Designing a minibinder for a Streptomyces PPOX class F420-dependent oxidoreductase

Target sequence: MSLQDFARSEYVSLTTYRKNGTPVATPVWAAADGNELFVWTKTDSWKIKRLRNDTRVRVTVCDMRGRVAEGAPSAEGTGRLLDEQGTAGVRRVMARKYTWKYWLLDYPAMIVRLGKRQHTGIAITF

Starting binder, 66 residues: NPEDDTVPSPEATERERRSIIASFYLVDFLDAVFSGDFSLALTLARDFYEEFGDKGLLYLYDFFLN

Backbone model:
Amino acid sequence: MSLQDFARSEYVSLTTYRKNGTPVATPVWAAADGNELFVWTKTDSWKIKRLRNDTRVRVTVCDMRGRVAEGAPSAEGTGRLLDEQGTAGVRRVMARKYTWKYWLLDYPAMIVRLGKRQHTGIAITF
Amino acid sequence: NPEDDTVPSPEATERERRSIIASFYLVDFLDAVFSGDFSLALTLARDFYEEFGDKGLLYLYDFFLN
């Protein structure tokens, strides 16, 4: 099942789409909770801007550099941007999967910038 | 194409991707060090330099401080 494959993988390639339909893929961390896959990313990223325009996504198991092996699990779905409460839930899900690694990516910016940096959760359904 | 607020330049898209990958290199490097796998840590450091060259630290800075 694709959701389980994504949940077990350290990285997935998240494809979002420009207005002209051009796909853009980036490697991201992802974690499953219930029947959804959650992605956590910087609020001012271009993938967030693309999702505001086009909610279609593709998720494909990949390595750290975003490289995809032949036959890698892949699924298409719909991405939904979460509000602050929803994003707080995603942080807990991410911390559960990635443990101290999550804190390494989240805390330095918060501590140095005193909350100026924000991240947004994305909920993906397939 | 690149001047629309909703359509970033190809350079901005690639910078976002590299910044993310650089952060993953840092995490995996530290994981290798903390696990005592120094051969892997050195390989990750070499691969980081080969991937990003002199700009690797700027991508990490961009990820954490921008």

The site spans the target's strands, loops and helices. The binder's first helix crosses it, setting Phe24 against the target's Tyr11, Pro27, Val28, Trp29 and Met64, then reaching the target's Trp100, Lys101, Leu104 and Leu105. The binder's N-terminal loop lies by the target's Trp46, its second helix by Arg65, and its third by Lys42 and the Leu105 to Arg113 stretch.

All structures and binding outcomes here are computed, and none has been tested by experiment. Each mutant is compared with the parent sequence, meaning the best design up to that point.

1. What does D47S do in the binder's second helix? Predicted affinity is about the same. Aspartate and serine both only graze the target's Arg65, so the lost negative charge probably contributed little. The parent sequence stays.

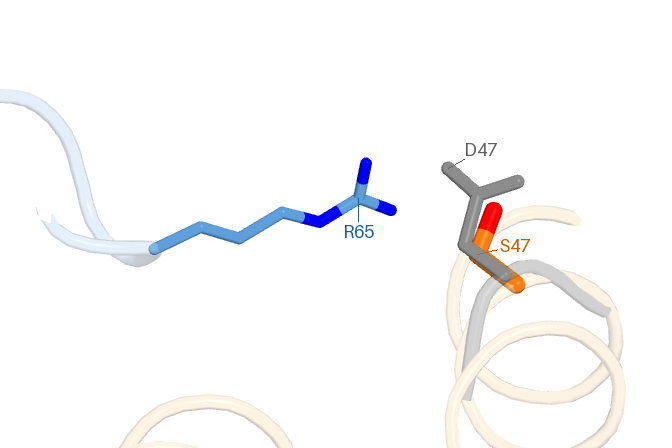
D47S near the target's Arg65, with the old side chain in gray, the new one in orange and target residues in blue. These views use one predicted model apiece and draw its polar contacts as dashes; the text goes by what most predictions agree on, which may be fewer bonds.

2. How does D4Q+P8A+L30Y+D47N fare? It ranks far lower and is dropped. No reliable bound arrangement emerges, so there are no new contacts to inspect. In the parent sequence, Pro8 rests on the target's Trp46, and Leu30 on its Trp100 and Leu104. Disturbing either nonpolar contact could matter, but the four swaps cannot be separated.

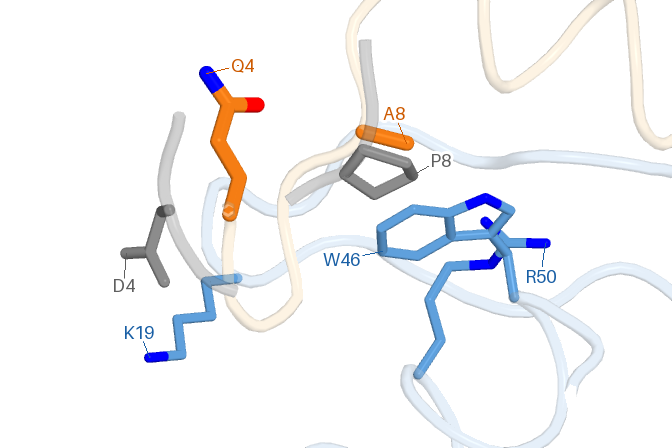
P8A and D4Q beside the target's Lys19, Trp46 and Arg50.

3. What about R17H+I20L, both in the first helix? The modelled interaction is essentially unchanged, and the parent sequence stays. His17 lacks the arginine's packing on the target's Thr26 and its hydrogen bond to the Arg65 backbone, while Leu20, like the isoleucine, makes only glancing contact. New packing elsewhere, including the binder's Leu26 on the target's Leu104, may offset the losses.

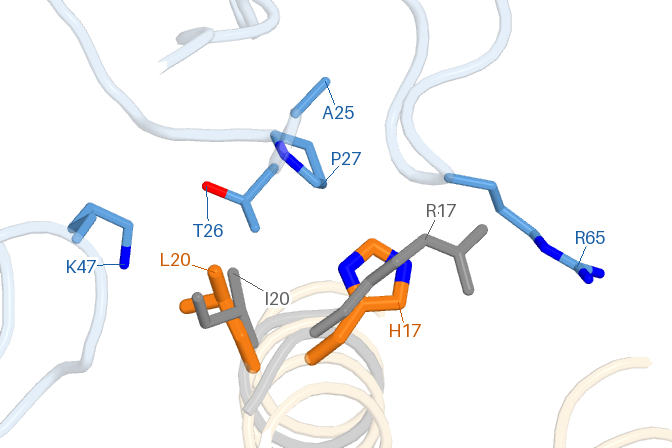
R17H and I20L near the target's Thr26, Pro27 and Arg65.

4. What happens with F24R, midway along the first helix? Predicted affinity is far lower, and the swap is discarded. The model no longer places the binder with confidence. Phenylalanine lay against five largely nonpolar target residues, and a charged arginine is presumably costly to bury among them. As a lone swap, this shows that position 24 matters.

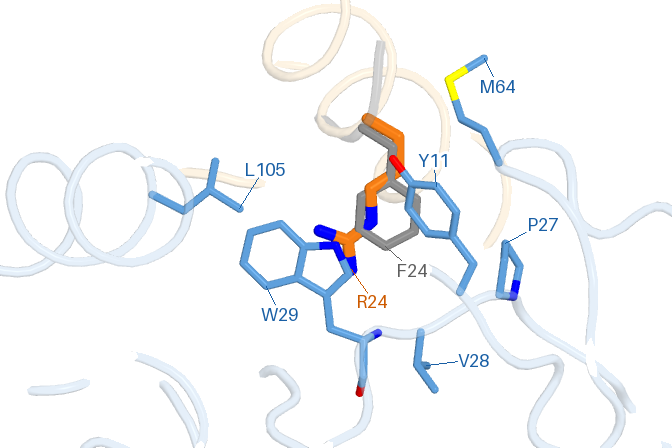
F24R amid the target's Tyr11, Pro27, Val28, Trp29 and Met64.

5. How does A12R+F24M+F34S+L44F compare? It is predicted to impair binding severely and is set aside. Again there is no dependable model of the complex. Two aromatic rings leave the interface together: Phe24 from its patch and Phe34 from the target's Trp100. Methionine and serine may be poor substitutes, though the other two swaps could contribute.

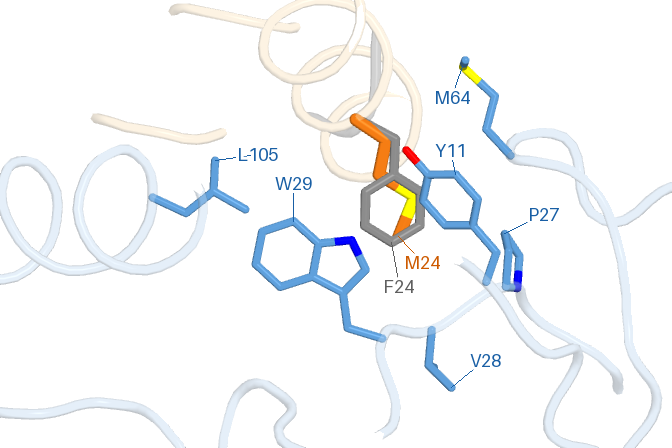
F24M with the target's Tyr11, Pro27, Trp29 and Met64.

6. What comes of D4E+T13L+F24Y+L44M? It ranks about level with the parent sequence, which stays. Tyr24 keeps most of the phenylalanine's packing, losing the target's Val28 but hydrogen bonding to its Pro27 backbone, so another aromatic ring seems acceptable. Leu13 trades a hydrogen bond with the target's Arg18 for packing on Trp46. Met44 reaches the target's Met64, and Glu4 makes no lasting contact.

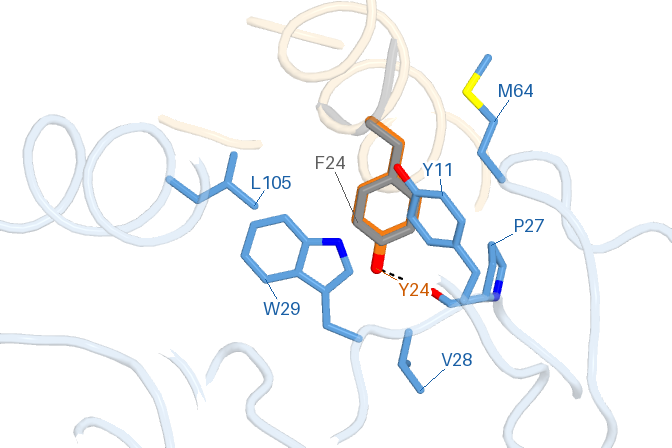
F24Y against the target's Tyr11, Pro27, Trp29 and Met64.

7. Where does D4E+D47A+F64L+L65Y land? The modelled interaction gets weaker, and the mutant is dropped. Phe64 lay on the target's Leu105 and Pro108, whereas the smaller leucine only skims the surface, a plausible source of the loss. Tyr65 preserves the leucine's contacts with the target's Val112 and Arg113, and positions 4 and 47 had little contact to lose.

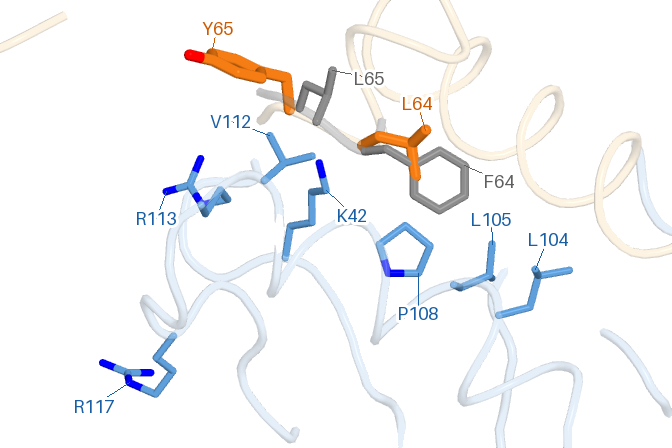
F64L and L65Y near the target's Leu105, Pro108, Val112 and Arg113.

8. What does P8D do in the N-terminal loop? Predicted affinity is higher, and this mutant becomes the parent sequence. Proline simply packed on the target's Trp46. Aspartate keeps that contact, forms salt bridges with the target's Arg18 and Arg50, and hydrogen bonds to Arg18 through its backbone. The binder's Ser9 and Thr13 also gain hydrogen bonds to these arginines, suggesting that one well-placed negative charge settles the whole segment.

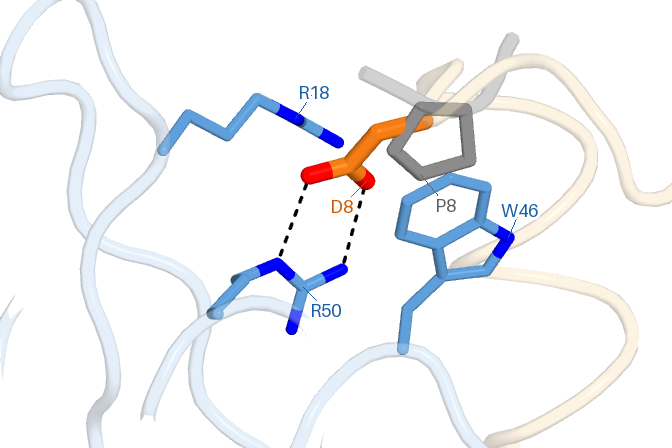
P8D with the target's Arg18, Trp46 and Arg50.

9. What is the effect of Y25E+V27L in the first helix? The pair is predicted to impair binding and is not kept. Glu25 still packs on the target's Met64 and adds a salt bridge with Arg65, while Leu27 adds the target's Trp29 to the valine's partners. However, the binder's Glu16, Ile21 and Leu30 each lose a contact. Local gains may come at the cost of the helix's overall fit.

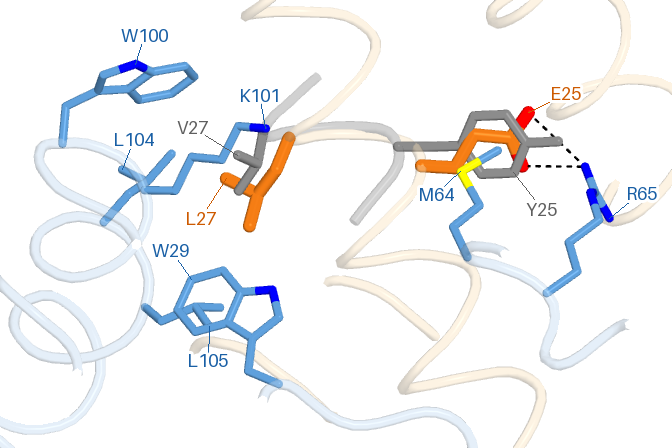
Y25E and V27L near the target's Trp29, Met64, Arg65 and Lys101.

10. How about D8E+R17Y+L30R+F64Q? It ranks lower, so the parent sequence stands. Glu8 retains both salt bridges but loses the backbone hydrogen bond to the target's Arg18. Tyr17 adds packing on the target's Pro27 and Arg65. Arg30 leaves the target's Trp100 while bonding to its Leu104 backbone, and Gln64 gives up the phenylalanine's close packing. Polar replacements may suit that nonpolar surface poorly, though no swap is isolated.

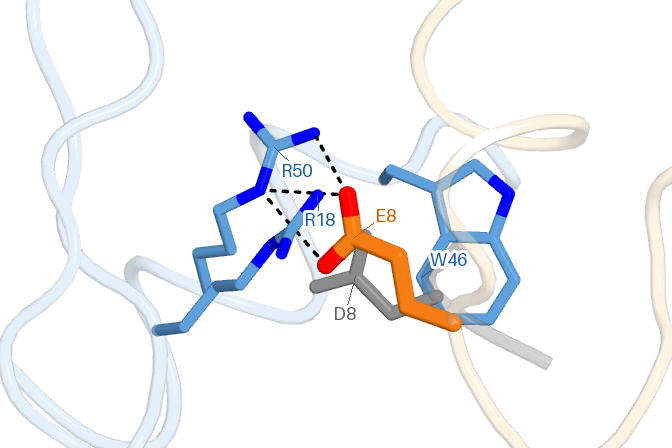
D8E beside the target's Arg18, Trp46 and Arg50.

11. What follows from D28M+D31F+F63W+L65M? The modelled interaction gets much weaker, and the mutant is discarded. Met28 loses the aspartate's hydrogen bond to the target's Tyr11. Phe31 makes no lasting contact where aspartate packed on the target's Trp100 and paired with Lys101, and the binder's Leu30 and Phe34 also leave Trp100. Trp63 and Met65 keep their predecessors' contacts, so the trouble probably lies in the first helix.

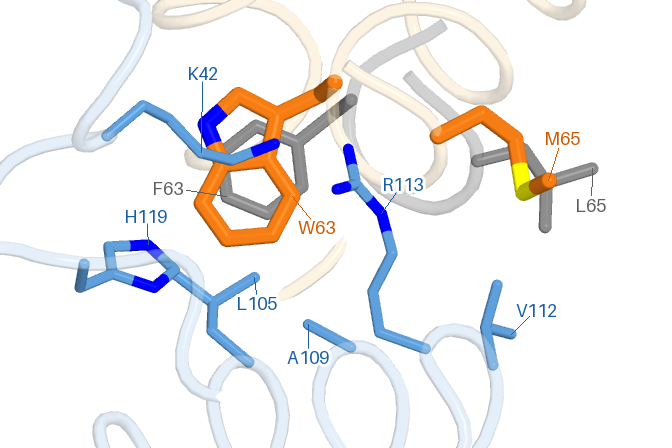
F63W and L65M near the target's Lys42, Leu105, Val112 and Arg113.

12. Where does F24W+D28N+E51D+F64L stand? Predicted affinity hardly moves, and the parent sequence stays. Trp24 covers the same five target residues as phenylalanine. Asn28 removes a negative charge near the target's Glu10 and hydrogen bonds to Tyr11 and Lys101, while Asp51 keeps the salt bridge with the target's Arg65. Leu64 again packs poorly, so either that costs little here or other swaps compensate.

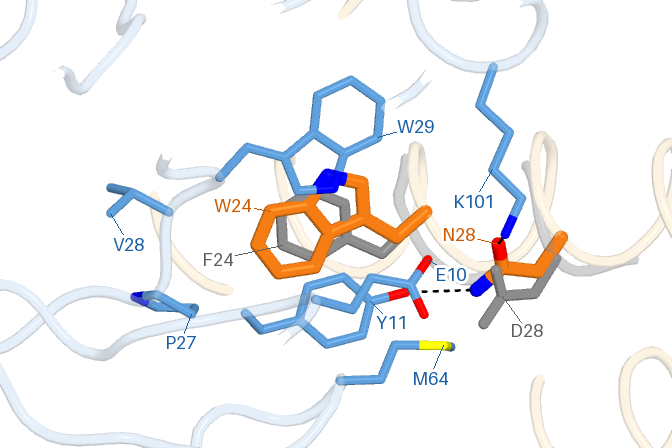
F24W and D28N with the target's Glu10, Tyr11, Trp29 and Lys101.

13. What does E51L+F63Y bring to the second and third helices? It is predicted to improve binding and becomes the parent sequence. Leu51 replaces a salt bridge to the target's Arg65 with packing against that residue. Tyr63 keeps the phenylalanine's contacts, adds packing on the target's Lys42 and hydrogen bonds to His119, presumably through its new hydroxyl. Either swap could carry the gain, but the salt bridge appears dispensable.

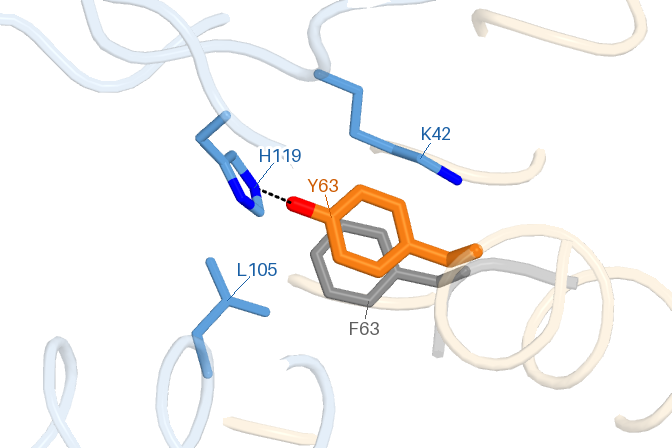
F63Y with the target's Lys42, Leu105 and His119.

14. What do R17Y+Y25R do together? Predicted affinity is much lower, and neither is kept. Tyr17 retains the hydrogen bond to the target's Arg65 backbone and adds packing. Arg25 still touches the target's Met64, but puts a positive charge beside Arg65, where tyrosine made a hydrogen bond. Repulsion is a likely explanation, although Tyr17 has appeared only in lower-ranking mutants and cannot be cleared.

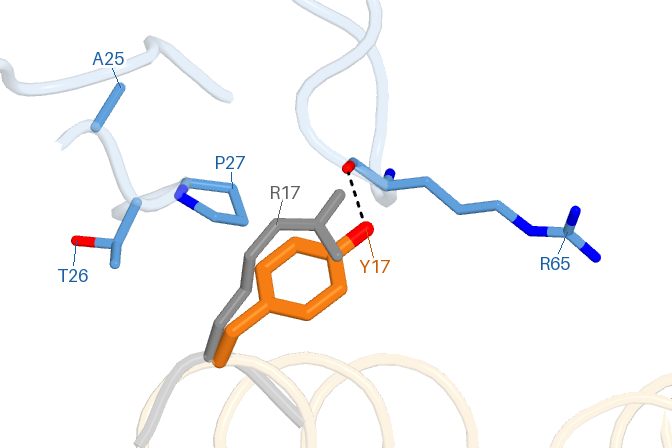
R17Y near the target's Thr26, Pro27 and Arg65.

15. What about V7E+S9N, on either side of Asp8? The mutant ranks about the same, and the parent sequence stays. Position 7 only brushes the target's Trp46 with either side chain. Asn9 hydrogen bonds to the target's Arg18 through its backbone, just as serine does, which may be why the side chain makes little difference.

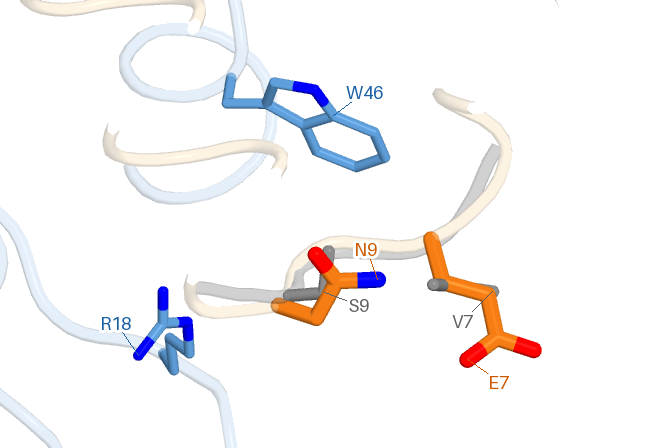
V7E and S9N beside the target's Arg18 and Trp46.

16. How does E16D+F24Q+D31S+Y63V turn out? It ranks far lower and is dropped. The shorter Asp16 loses the glutamate's hydrogen bond to the target's Trp46 backbone and its salt bridge with Lys47. Gln24 holds only the target's Tyr11, and Val63 loses the tyrosine's packing and hydrogen bonds. Ser31 shifts from the target's Lys101 to Trp100. Three well-connected positions weaken at once, and any of them could matter.

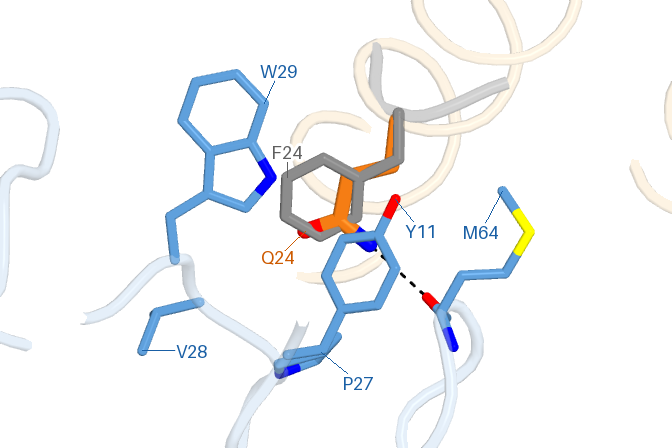
F24Q among the target's Tyr11, Pro27, Trp29 and Met64.

17. What results from T13N+D28E+D31S+L65F? The modelled interaction gets stronger, and all four swaps are carried forward. The longer Glu28 adds packing on the target's Lys101 while keeping the salt bridge and the Tyr11 hydrogen bond, though it remains near the like-charged Glu10. Ser31 touches both Lys101 and the target's Trp100. Asn13 keeps its hydrogen bond to the target's Arg18 but loses Arg50, and Phe65 rests on Val112 as leucine did. A closer fit around Lys101 may help, but no single swap can be credited.

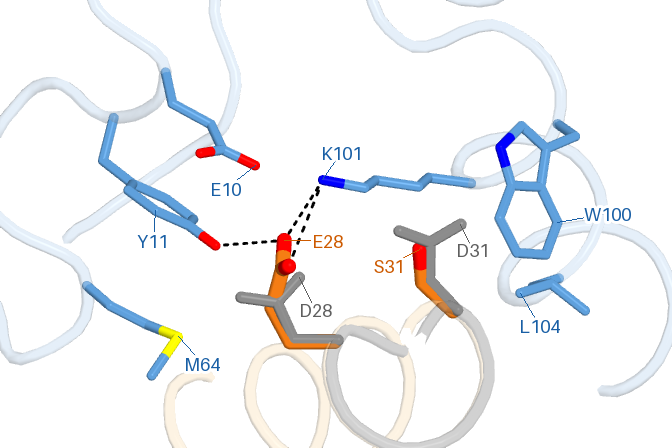
D28E and D31S near the target's Glu10, Tyr11, Trp100 and Lys101.

This last mutant is the best design overall. It carries P8D+T13N+D28E+D31S+E51L+F63Y+L65F, ranks far higher than the starting binder and has a confidently predicted interface.

Final sequence: NPEDDTVDSPEANERERRSIIASFYLVEFLSAVFSGDFSLALTLARDFYELFGDKGLLYLYDYFFN

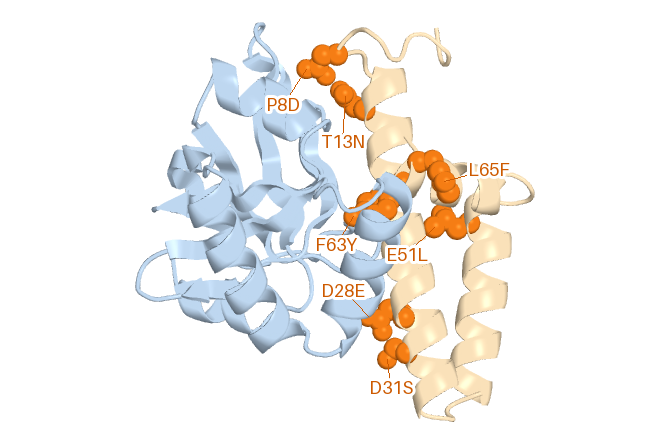
The whole final complex, with the target in pale blue, the binder in pale orange and side chains that differ from the start as orange spheres.

What does this target want from a binder? The predictions favor an aromatic ring at binder position 24, on the patch around the target's Pro27 and Trp29. Phenylalanine fits, and tyrosine and tryptophan appear tolerated. They also favor aspartate at position 8, facing the target's Arg18 and Arg50, the only gain traced to a single swap.

The remaining preferences rest on combined swaps. Along the first helix, the predictions favor Glu16 by the target's Trp46 and Lys47, Tyr25 by its Met64 and Arg65, and Glu28 with a small polar Ser31 by its Lys101, alongside nonpolar side chains at 27, 30 and 34. Further on, they favor Leu51 against the target's Arg65, Tyr63 reaching its His119, and bulky nonpolar residues at 64 and 65 over its Leu105, Pro108 and Val112.

The predictions argue most clearly against arginine at position 24. More tentatively, they disfavor other nonaromatic residues there, positive charge at 25, nonpolar replacements at 28 and 31 together, and shorter side chains at 16 and 63.